User: How does this antibody Fv sit on its target, the ribosomal processing cysteine protease Prp from Clostridia?

Target: MITVNIVRDKSGFIWQYIVDGHAGYDEAGKDIICAAVTAVAYTGINALMELAGIKSYGLENGYMICSVPTDISPELKEKVSIILETVAVGFKQLELSYGDYVTVLDEEV

Starting design: VH: QITLKESGPTLVKPTQTLTLTCTFSGFSEDDEFALDSWIRQPPGKALEWLASIWGGTPARYNPSLKSRLTVTKDTSKNQVVLTMTNMDPVDTATYYCARRHNGALGYWGQGTLVTVSS VL: DIQMTQSPSSLSTSVGDRVTITCRASQDYNDRLAWYQQKPGKAPKLLIYDASNLQSGVASRFSGSGSGTDFTFTISSLQPEDVATYFCQQSLFSKFTFGQGTKLEIK

Folding the sequences together gives this model.
């Protein structure tokens, strides 16, 4: 099972996403699902770097975590919101298509 | 080398606010993206997760205690700070800080016993 | 939220015996299940992560198995230094849930 956590503030702004399930699973049917989830996750990370100038991610033994700094300008925050809502759409589409293998939790903190 | 250490008062009175500091050092990974947690254990009882935090982000809290907990992390000071309001004798426990490793809590402080008593 | 039910709550057995402790999760979220040893007055020590992976520096007599909701921890041959309380723990992102523990004693 691959699990994805989308984390929003009280205004609905996404400031973090976490992907867990990259630890050593090699079943043939799950390799393509892992690849799809990984592509969405890295798209968010790389889009933040290339389009918003934000390098804000970590890898922790089977976790991919992307977190946005809280002290960014309103203009930059608009760019980030579009990028991360696009990523969230991607993860949710994967859950719709592969719900037995991908679970998305969308929560406010 | 690699350490986590809890510090703060060992005795508080009912209704007082507890503040505990976890000081971490010796980790080679980026501390900003490390997950640090506060866990407590009443004498002779099970471990209870209180809160977890990554650097530069809001903490996550045990829902049953959320209204009483505040956790902050400052990686420039190598510190994770727990504040717990309105202490009661039932909150008497050993308080641990810990860091996630391999998806589990691989690094623990030694713990500090906090007694809540008149 | 996940609840962890650990069995038995206590166990008394002899040096050299095989020890088996079980842990059941209330829901199947993931296999991020860990086992810890805790000696009196000490912090827990991680033994097993991801249900079956032995932590570096941990003796090979310790093992873990299971998936989904049912997990088992085994000591293949009990040693005197293994007297401790053992806990299972499940994690989901930043949240940690512990079993109530199994106190292991030697007869």
């Amino acid at each position: 099972m691959i699990t994805v956590n989308i984390v929003r503030d009280k205004s609905g702004f996404i400031w973090q996403y976490i992907v867990d399930g990259h630890a050593g699973y090699d079943e043939a049917g799950k390799d393509i699902i892992c690849a799809a989830v990984t592509a969405v996750a890295y798209t968010g990370i790389n889009a933040l770097m290339e389009l918003a100038g934000i390098k804000s991610y970590g890898l922790e033994n089977g976790y991919m975590i992307c977190s946005v700094p809280t002290d960014i300008s309103p203009e930059l925050k608009e760019k980030v919101s579009i990028i991360l809502e696009t990523v969230a759409v991607g993860f949710k589409q994967l859950e719709l298509s592969y719900g037995d293998y991908v679970t998305v939790l969308d929560e406010e903190v | 080398q690699i350490t986590l250490k809890e510090s703060g008062p060992t005795l508080v009175k009912p209704t007082q606010t507890l503040t505990l500091t976890c000081t971490f050092s010796g980790f080679s990974e980026d501390d900003e993206f490390a997950l640090d947690s506060w866990i407590r254990q009443p004498p002779g009882k099970a471990l209870e997760w209180l809160a977890s935090i990554w650097g530069g982000t809001p903490a996550r809290y045990n829902p049953s205690l959320k209204s009483r907990l505040t956790v902050t992390k400052d990686t420039s000071k190598n510190q994770v700070v727990l504040t717990m309001t309105n202490m009661d004798p039932v909150d008497t426990a050993t308080y641990y800080c810990a860091r996630r490793h391999n998806g589990a809590l691989g690094y623990w402080g030694q713990g500090t016993l906090v007694t809540v008593s008149s | 939220d996940i609840q962890m039910t650990q069995s038995p709550s206590s166990l008394s057995t002899s040096v050299g015996d095989r020890v088996t402790i079980t842990c059941r999760a209330s829901q199947d979220y993931n296999d991020r299940l860990a086992w810890y040893q805790q000696k009196p007055g000490k912090a827990p020590k991680l033994l097993i992560y991801d249900a079956s992976n032995l932590q570096s520096g941990v003796a090979s007599r310790f093992s873990g198995s299971g998936s989904g909701t049912d997990f088992t921890f085994t000591i293949s041959s009990l040693q005197p230094e293994d007297v401790a309380t053992y806990f299972c723990q499940q994690s989901l992102f930043s949240k940690f849930t512990f079993g109530q523990g199994t106190k292991l004693e030697i007869k």

Reply: H: and L: mark the binder's heavy and light chains, and unprefixed residues are the target's. Numbering runs sequentially along each chain. Every structure and binding effect here is computed, and none is measured.

The Fv lies mostly against the target's strands. In CDR-H1, H:F33 rests on S56, Y57 and G58, and H:A34 makes a backbone hydrogen bond to E60. In CDR-H2, H:W54 covers Q16, I18 and I65, while H:T57 and H:P58 meet W15. H:R60 forms a salt bridge with E107, as does H:R100 of CDR-H3 with E60 and L:R32 of CDR-L1 with D20. L:F93 of CDR-L3 lies across T3, V4, N5, I18 and L105.

User: What does L:S94N do?

Reply: This CDR-L3 serine has no consistent target contact. The mutant ranks better and becomes the best design so far. The asparagine hydrogen-bonds to Y63, and the pose shifts: H:W54 leaves I18 and gains S56, Y57 and S67, while H:F33 loses G58 and H:T57 loses W15. The amide probably reaches a partner that serine cannot, though the new seating may also contribute.

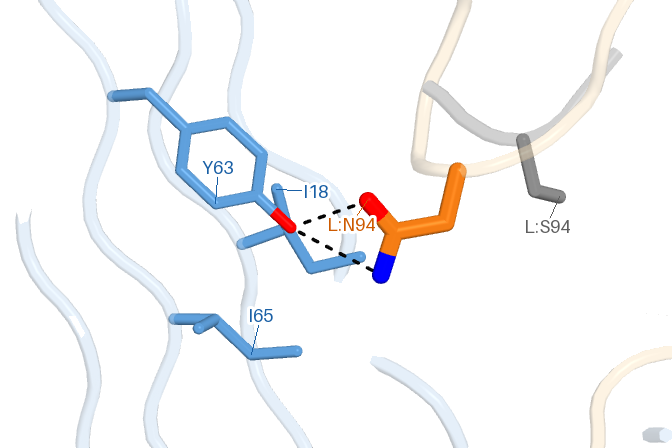
L:S94N beside I18, Y63 and I65, with the old side chain gray, the new one orange and target residues blue. Dashes in these pictures mark polar contacts in a single prediction; the text follows the consensus of the predictions, so the two can differ.

User: With that kept, what about H:P58V?

Reply: The proline sits against W15 and T70. With valine the design ranks far worse, and no reliable pose emerges. Proline's ring restricts the backbone, so it may hold CDR-H2 in a shape that fits this surface.

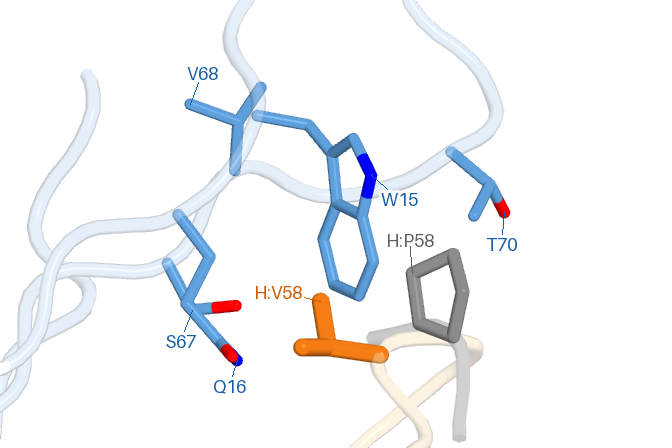
H:P58V overlaid on the earlier pose, near W15 and T70.

User: And H:W54V?

Reply: The tryptophan spans S56, Y57, G58, I65 and S67. The modelled interaction gets weaker. Valine reaches only I65, and H:T57 loses its hydrogen bond to S67, although it regains W15. A small branched side chain probably cannot cover the strands as the broad indole does.

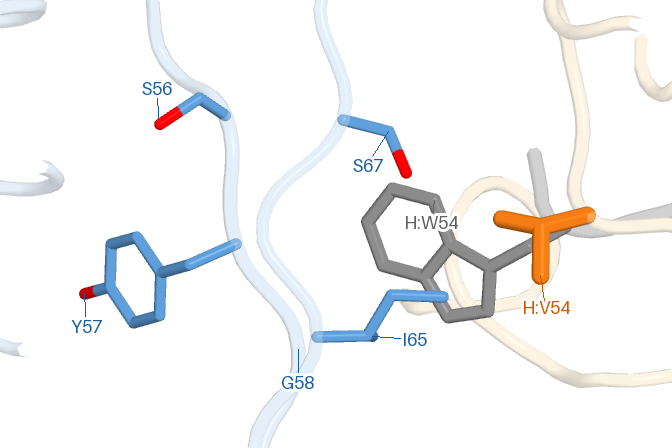
H:W54V with S56, Y57, G58, I65 and S67.

User: How does H:G56D fare?

Reply: This CDR-H2 glycine makes no lasting contact with the target. The mutant ranks better, so the replacement joins L:S94N in the best design so far. The aspartate finds no steady partner either, but a salt bridge appears elsewhere, between L:K95 and E107. The effect may be indirect, as local contacts do not explain it.

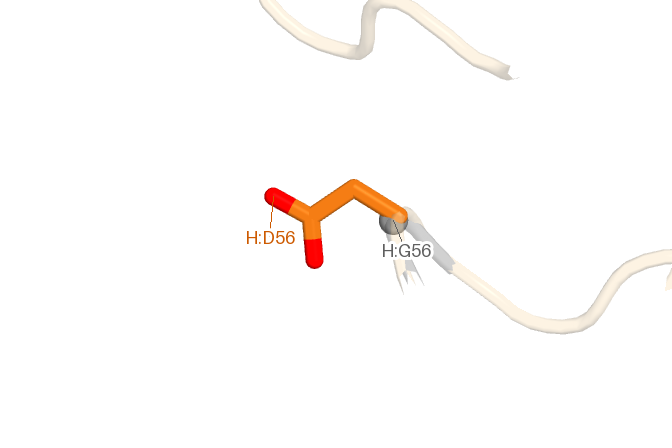
H:G56D, with no target residue near enough to draw.

User: What happens with H:T57V?

Reply: The threonine hydrogen-bonds to S67 and nestles against S67, V68 and P69. This mutant ranks worse. Valine touches only S67, without the hydrogen bond. The side chains are similar in shape, which points to the hydroxyl as the useful feature.

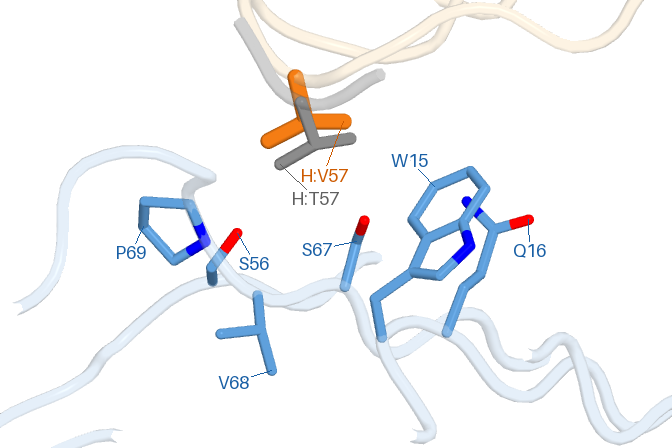
H:T57V near S67, V68 and P69.

User: What about H:F33M?

Reply: In the current pose the phenylalanine only grazes Y57. The ranking is essentially unchanged, and the replacement is not kept. Methionine rests against Y57, and H:G103 gains a backbone hydrogen bond to E60. This seems to be a peripheral position where either hydrophobic side chain serves.

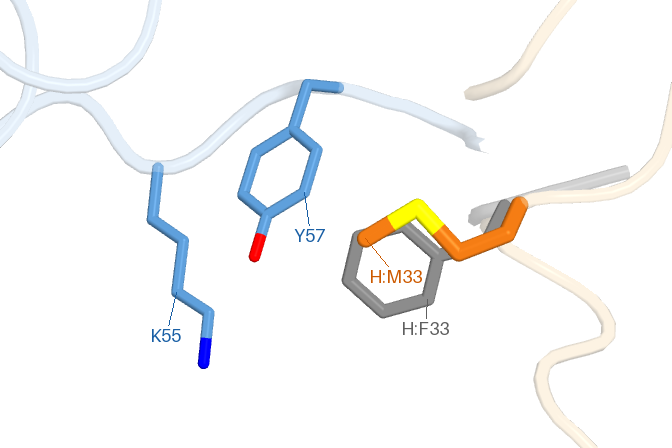
H:F33M beside K55 and Y57.

User: How does L:R32K compare?

Reply: The arginine lies against D20, forms a salt bridge with it, and hydrogen-bonds to the backbone of N61 and G62. Lysine makes the modelled interaction weaker. It still touches D20 and bonds to N61, but the salt bridge and the G62 bond disappear. Charge alone seems insufficient, perhaps because arginine's flat guanidinium can donate hydrogen bonds in several directions over a wider span.

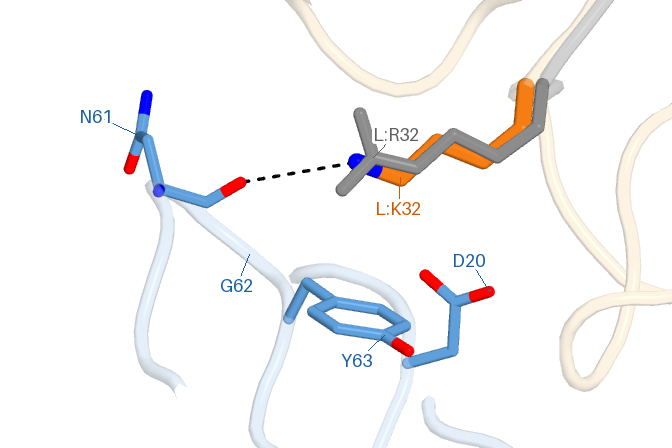
L:R32K with D20, N61, G62 and Y63.

User: And L:F93I?

Reply: The phenylalanine covers T3, V4, N5, I18 and L105. The mutant ranks far worse. Isoleucine retains just N5 and I18, and across the interface H:T57 loses V68 and its hydrogen bond to S67. Both residues are hydrophobic, so the ring's breadth and reach probably make the difference.

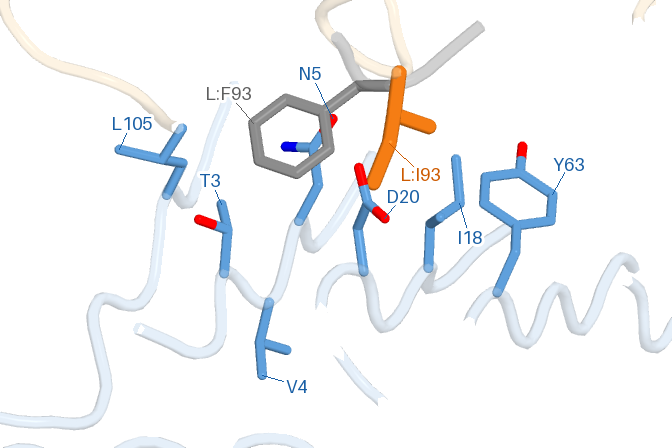
L:F93I among T3, V4, N5, I18 and L105.

User: What does H:R60H do?

Reply: The arginine hydrogen-bonds to N5 and Q16, leans on V7 and W15, and pairs with E107. The modelled interaction stays about the same, so the best design so far stands. Histidine keeps V7, W15 and the Q16 bond but gives up N5 and E107. Elsewhere, light-chain packing rearranges and L:N94 loses its bond to Y63. The arginine's salt bridge appears dispensable, possibly because L:K95 also engages E107.

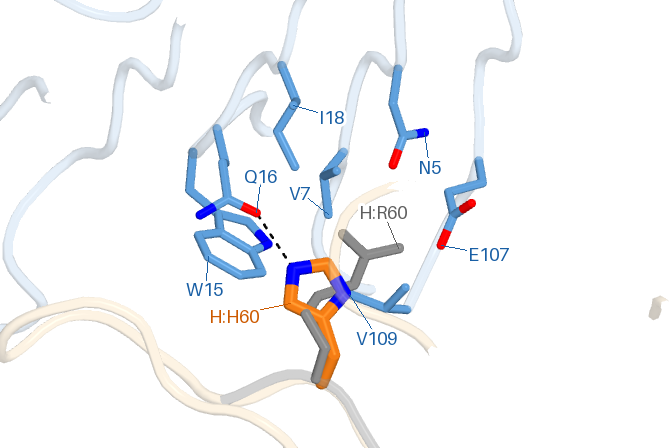
H:R60H near N5, V7, W15, Q16 and E107.

User: And H:R60N at the same position?

Reply: The comparison is again with arginine, contacting N5, V7, W15, Q16 and E107. The modelled interaction gets stronger, and this replacement is carried forward with L:S94N and H:G56D. Asparagine keeps only the hydrogen bond to Q16. Arginine, histidine and asparagine all make that bond, and a compact amide may supply it with less crowding or less loss of flexibility. The contacts alone do not explain the gain.

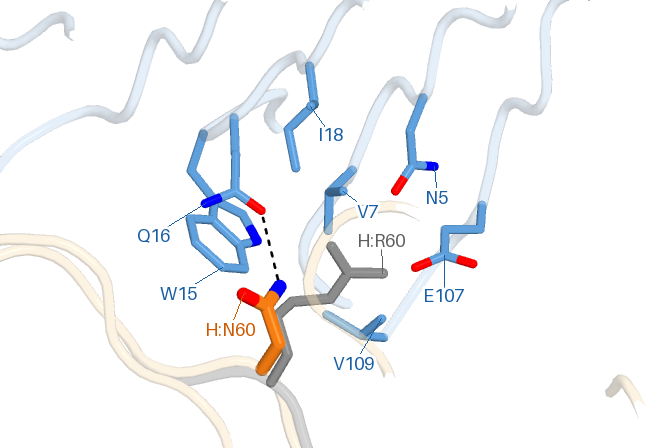
H:R60N near N5, V7, W15, Q16 and E107.

User: What does L:F93I do on this new background?

Reply: The ring now touches D20 as well as T3, V4, N5, I18 and L105. Once more the mutant ranks far worse. Isoleucine holds only I18. New hydrogen bonds involving backbone, from L:Y29 to T3 and from L:R32 to G62, apparently cannot make up for the lost aromatic packing.

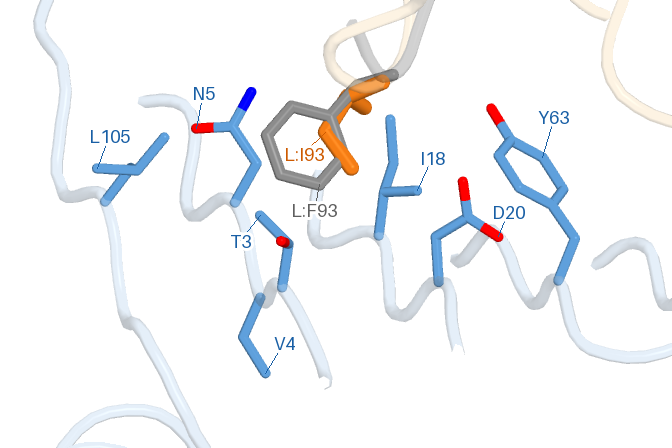
L:F93I with T3, V4, N5, I18, D20 and L105.

User: How about H:P58L?

Reply: The proline still rests on W15 and T70. Leucine ranks far worse and leaves the binder's placement uncertain. Since valine does likewise, proline's backbone constraint or compact shape probably matters more than hydrophobicity.

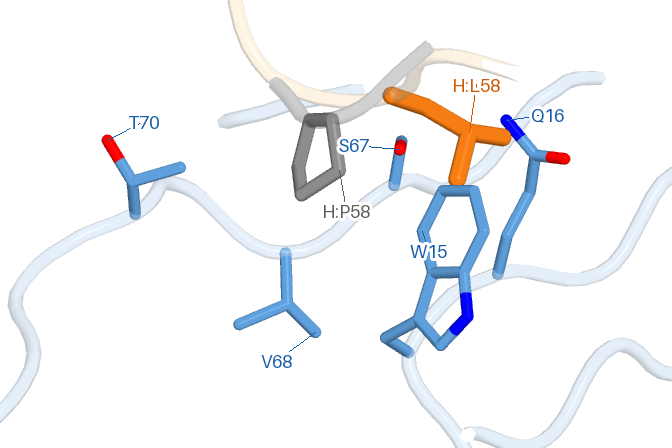
H:P58L overlaid on the earlier pose, near W15 and T70.

User: What comes of L:R32L?

Reply: Here the arginine pairs with D20, hydrogen-bonds to the N61 backbone and to Y63, and lies against that tyrosine. The design ranks far worse, with no dependable pose from which to read contacts. Leucine offers neither charge nor side-chain hydrogen bonds, which may be why it costs more at this polar patch than lysine does.

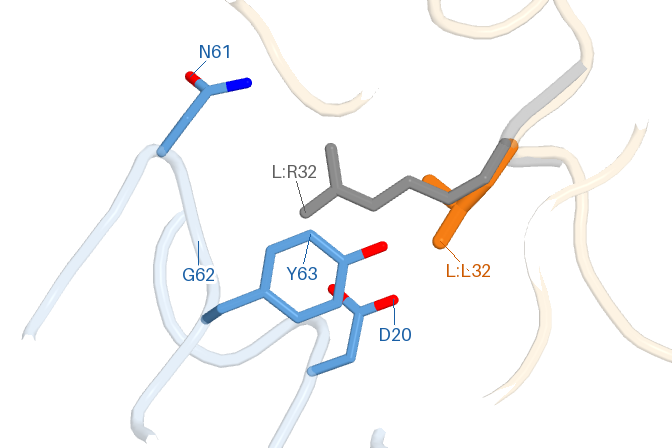
L:R32L overlaid on the earlier pose, beside D20, N61, G62 and Y63.

User: And H:T57V, now that H:R60N is present?

Reply: The threonine has the same hydrogen bond to S67 and contacts with S67, V68 and P69. This time the modelled interaction gets far weaker. Valine again only touches S67, supporting a role for the hydroxyl, though the contacts do not show why the penalty is larger.

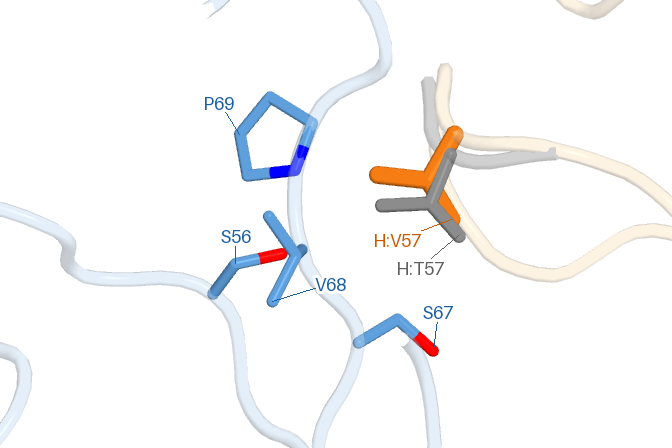
H:T57V with S56, S67, V68 and P69.

User: What about L:S91G?

Reply: This CDR-L3 serine just brushes Y63. The mutant ranks far worse. Glycine makes a glancing contact with D20, L:N30 gains a hydrogen bond to D20, and H:T57 loses P69. Such small changes hardly explain the drop. Glycine may loosen the loop that presents L:F93.

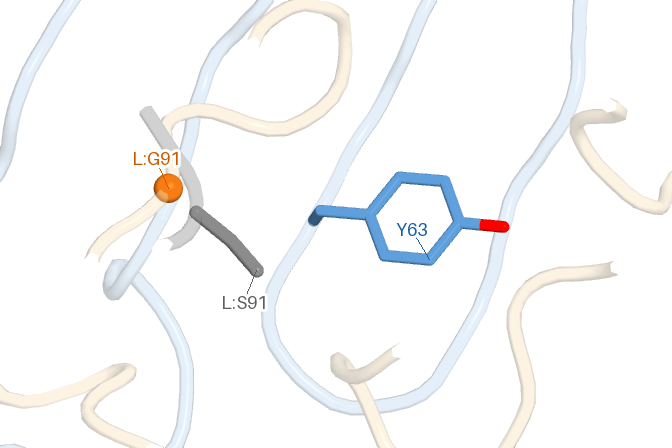
L:S91G beside Y63.

User: Which design is best overall?

Reply: It is H:G56D/H:R60N/L:S94N, which ranks far better than the start and has a confidently predicted interface.

Final design: VH: QITLKESGPTLVKPTQTLTLTCTFSGFSEDDEFALDSWIRQPPGKALEWLASIWGDTPANYNPSLKSRLTVTKDTSKNQVVLTMTNMDPVDTATYYCARRHNGALGYWGQGTLVTVSS VL: DIQMTQSPSSLSTSVGDRVTITCRASQDYNDRLAWYQQKPGKAPKLLIYDASNLQSGVASRFSGSGSGTDFTFTISSLQPEDVATYFCQQSLFNKFTFGQGTKLEIK

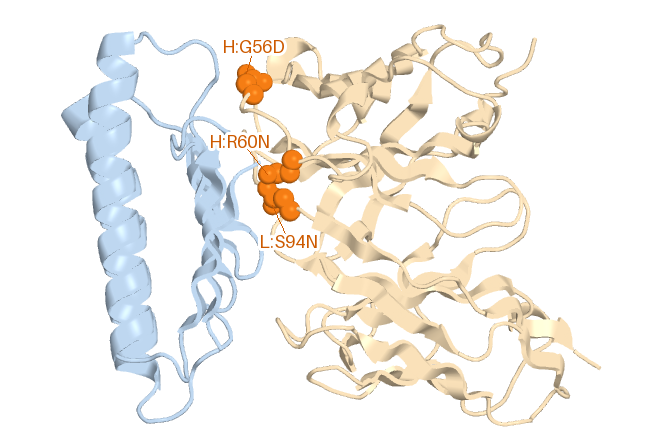
The whole final complex, with the target pale blue, the binder pale orange and the side chains of H:G56D/H:R60N/L:S94N as orange spheres.

User: What does this target want from a binder?

Reply: The predictions favor broad aromatic side chains on the strands: L:F93 over T3 to N5, I18 and L105, and H:W54 over S56 to G58, I65 and S67. Around them, they favor the guanidinium of L:R32 at D20 and N61, the hydroxyl of H:T57 at S67, and the ring of H:P58 against W15 and T70. H:R100 and L:K95 pair with E60 and E107, though no mutant tests them.

The preferred replacements are polar: H:N60 bonded to Q16, L:N94 ending up against I18, and H:D56 with no steady partner. Methionine is tolerated in place of H:F33.

The predictions argue against trading L:F93 or H:W54 for smaller branched residues, swapping H:P58 for valine or leucine, removing the hydroxyl of H:T57, or replacing L:R32 even with lysine. They also disfavor glycine at L:S91, a position that matters despite having little contact with the target.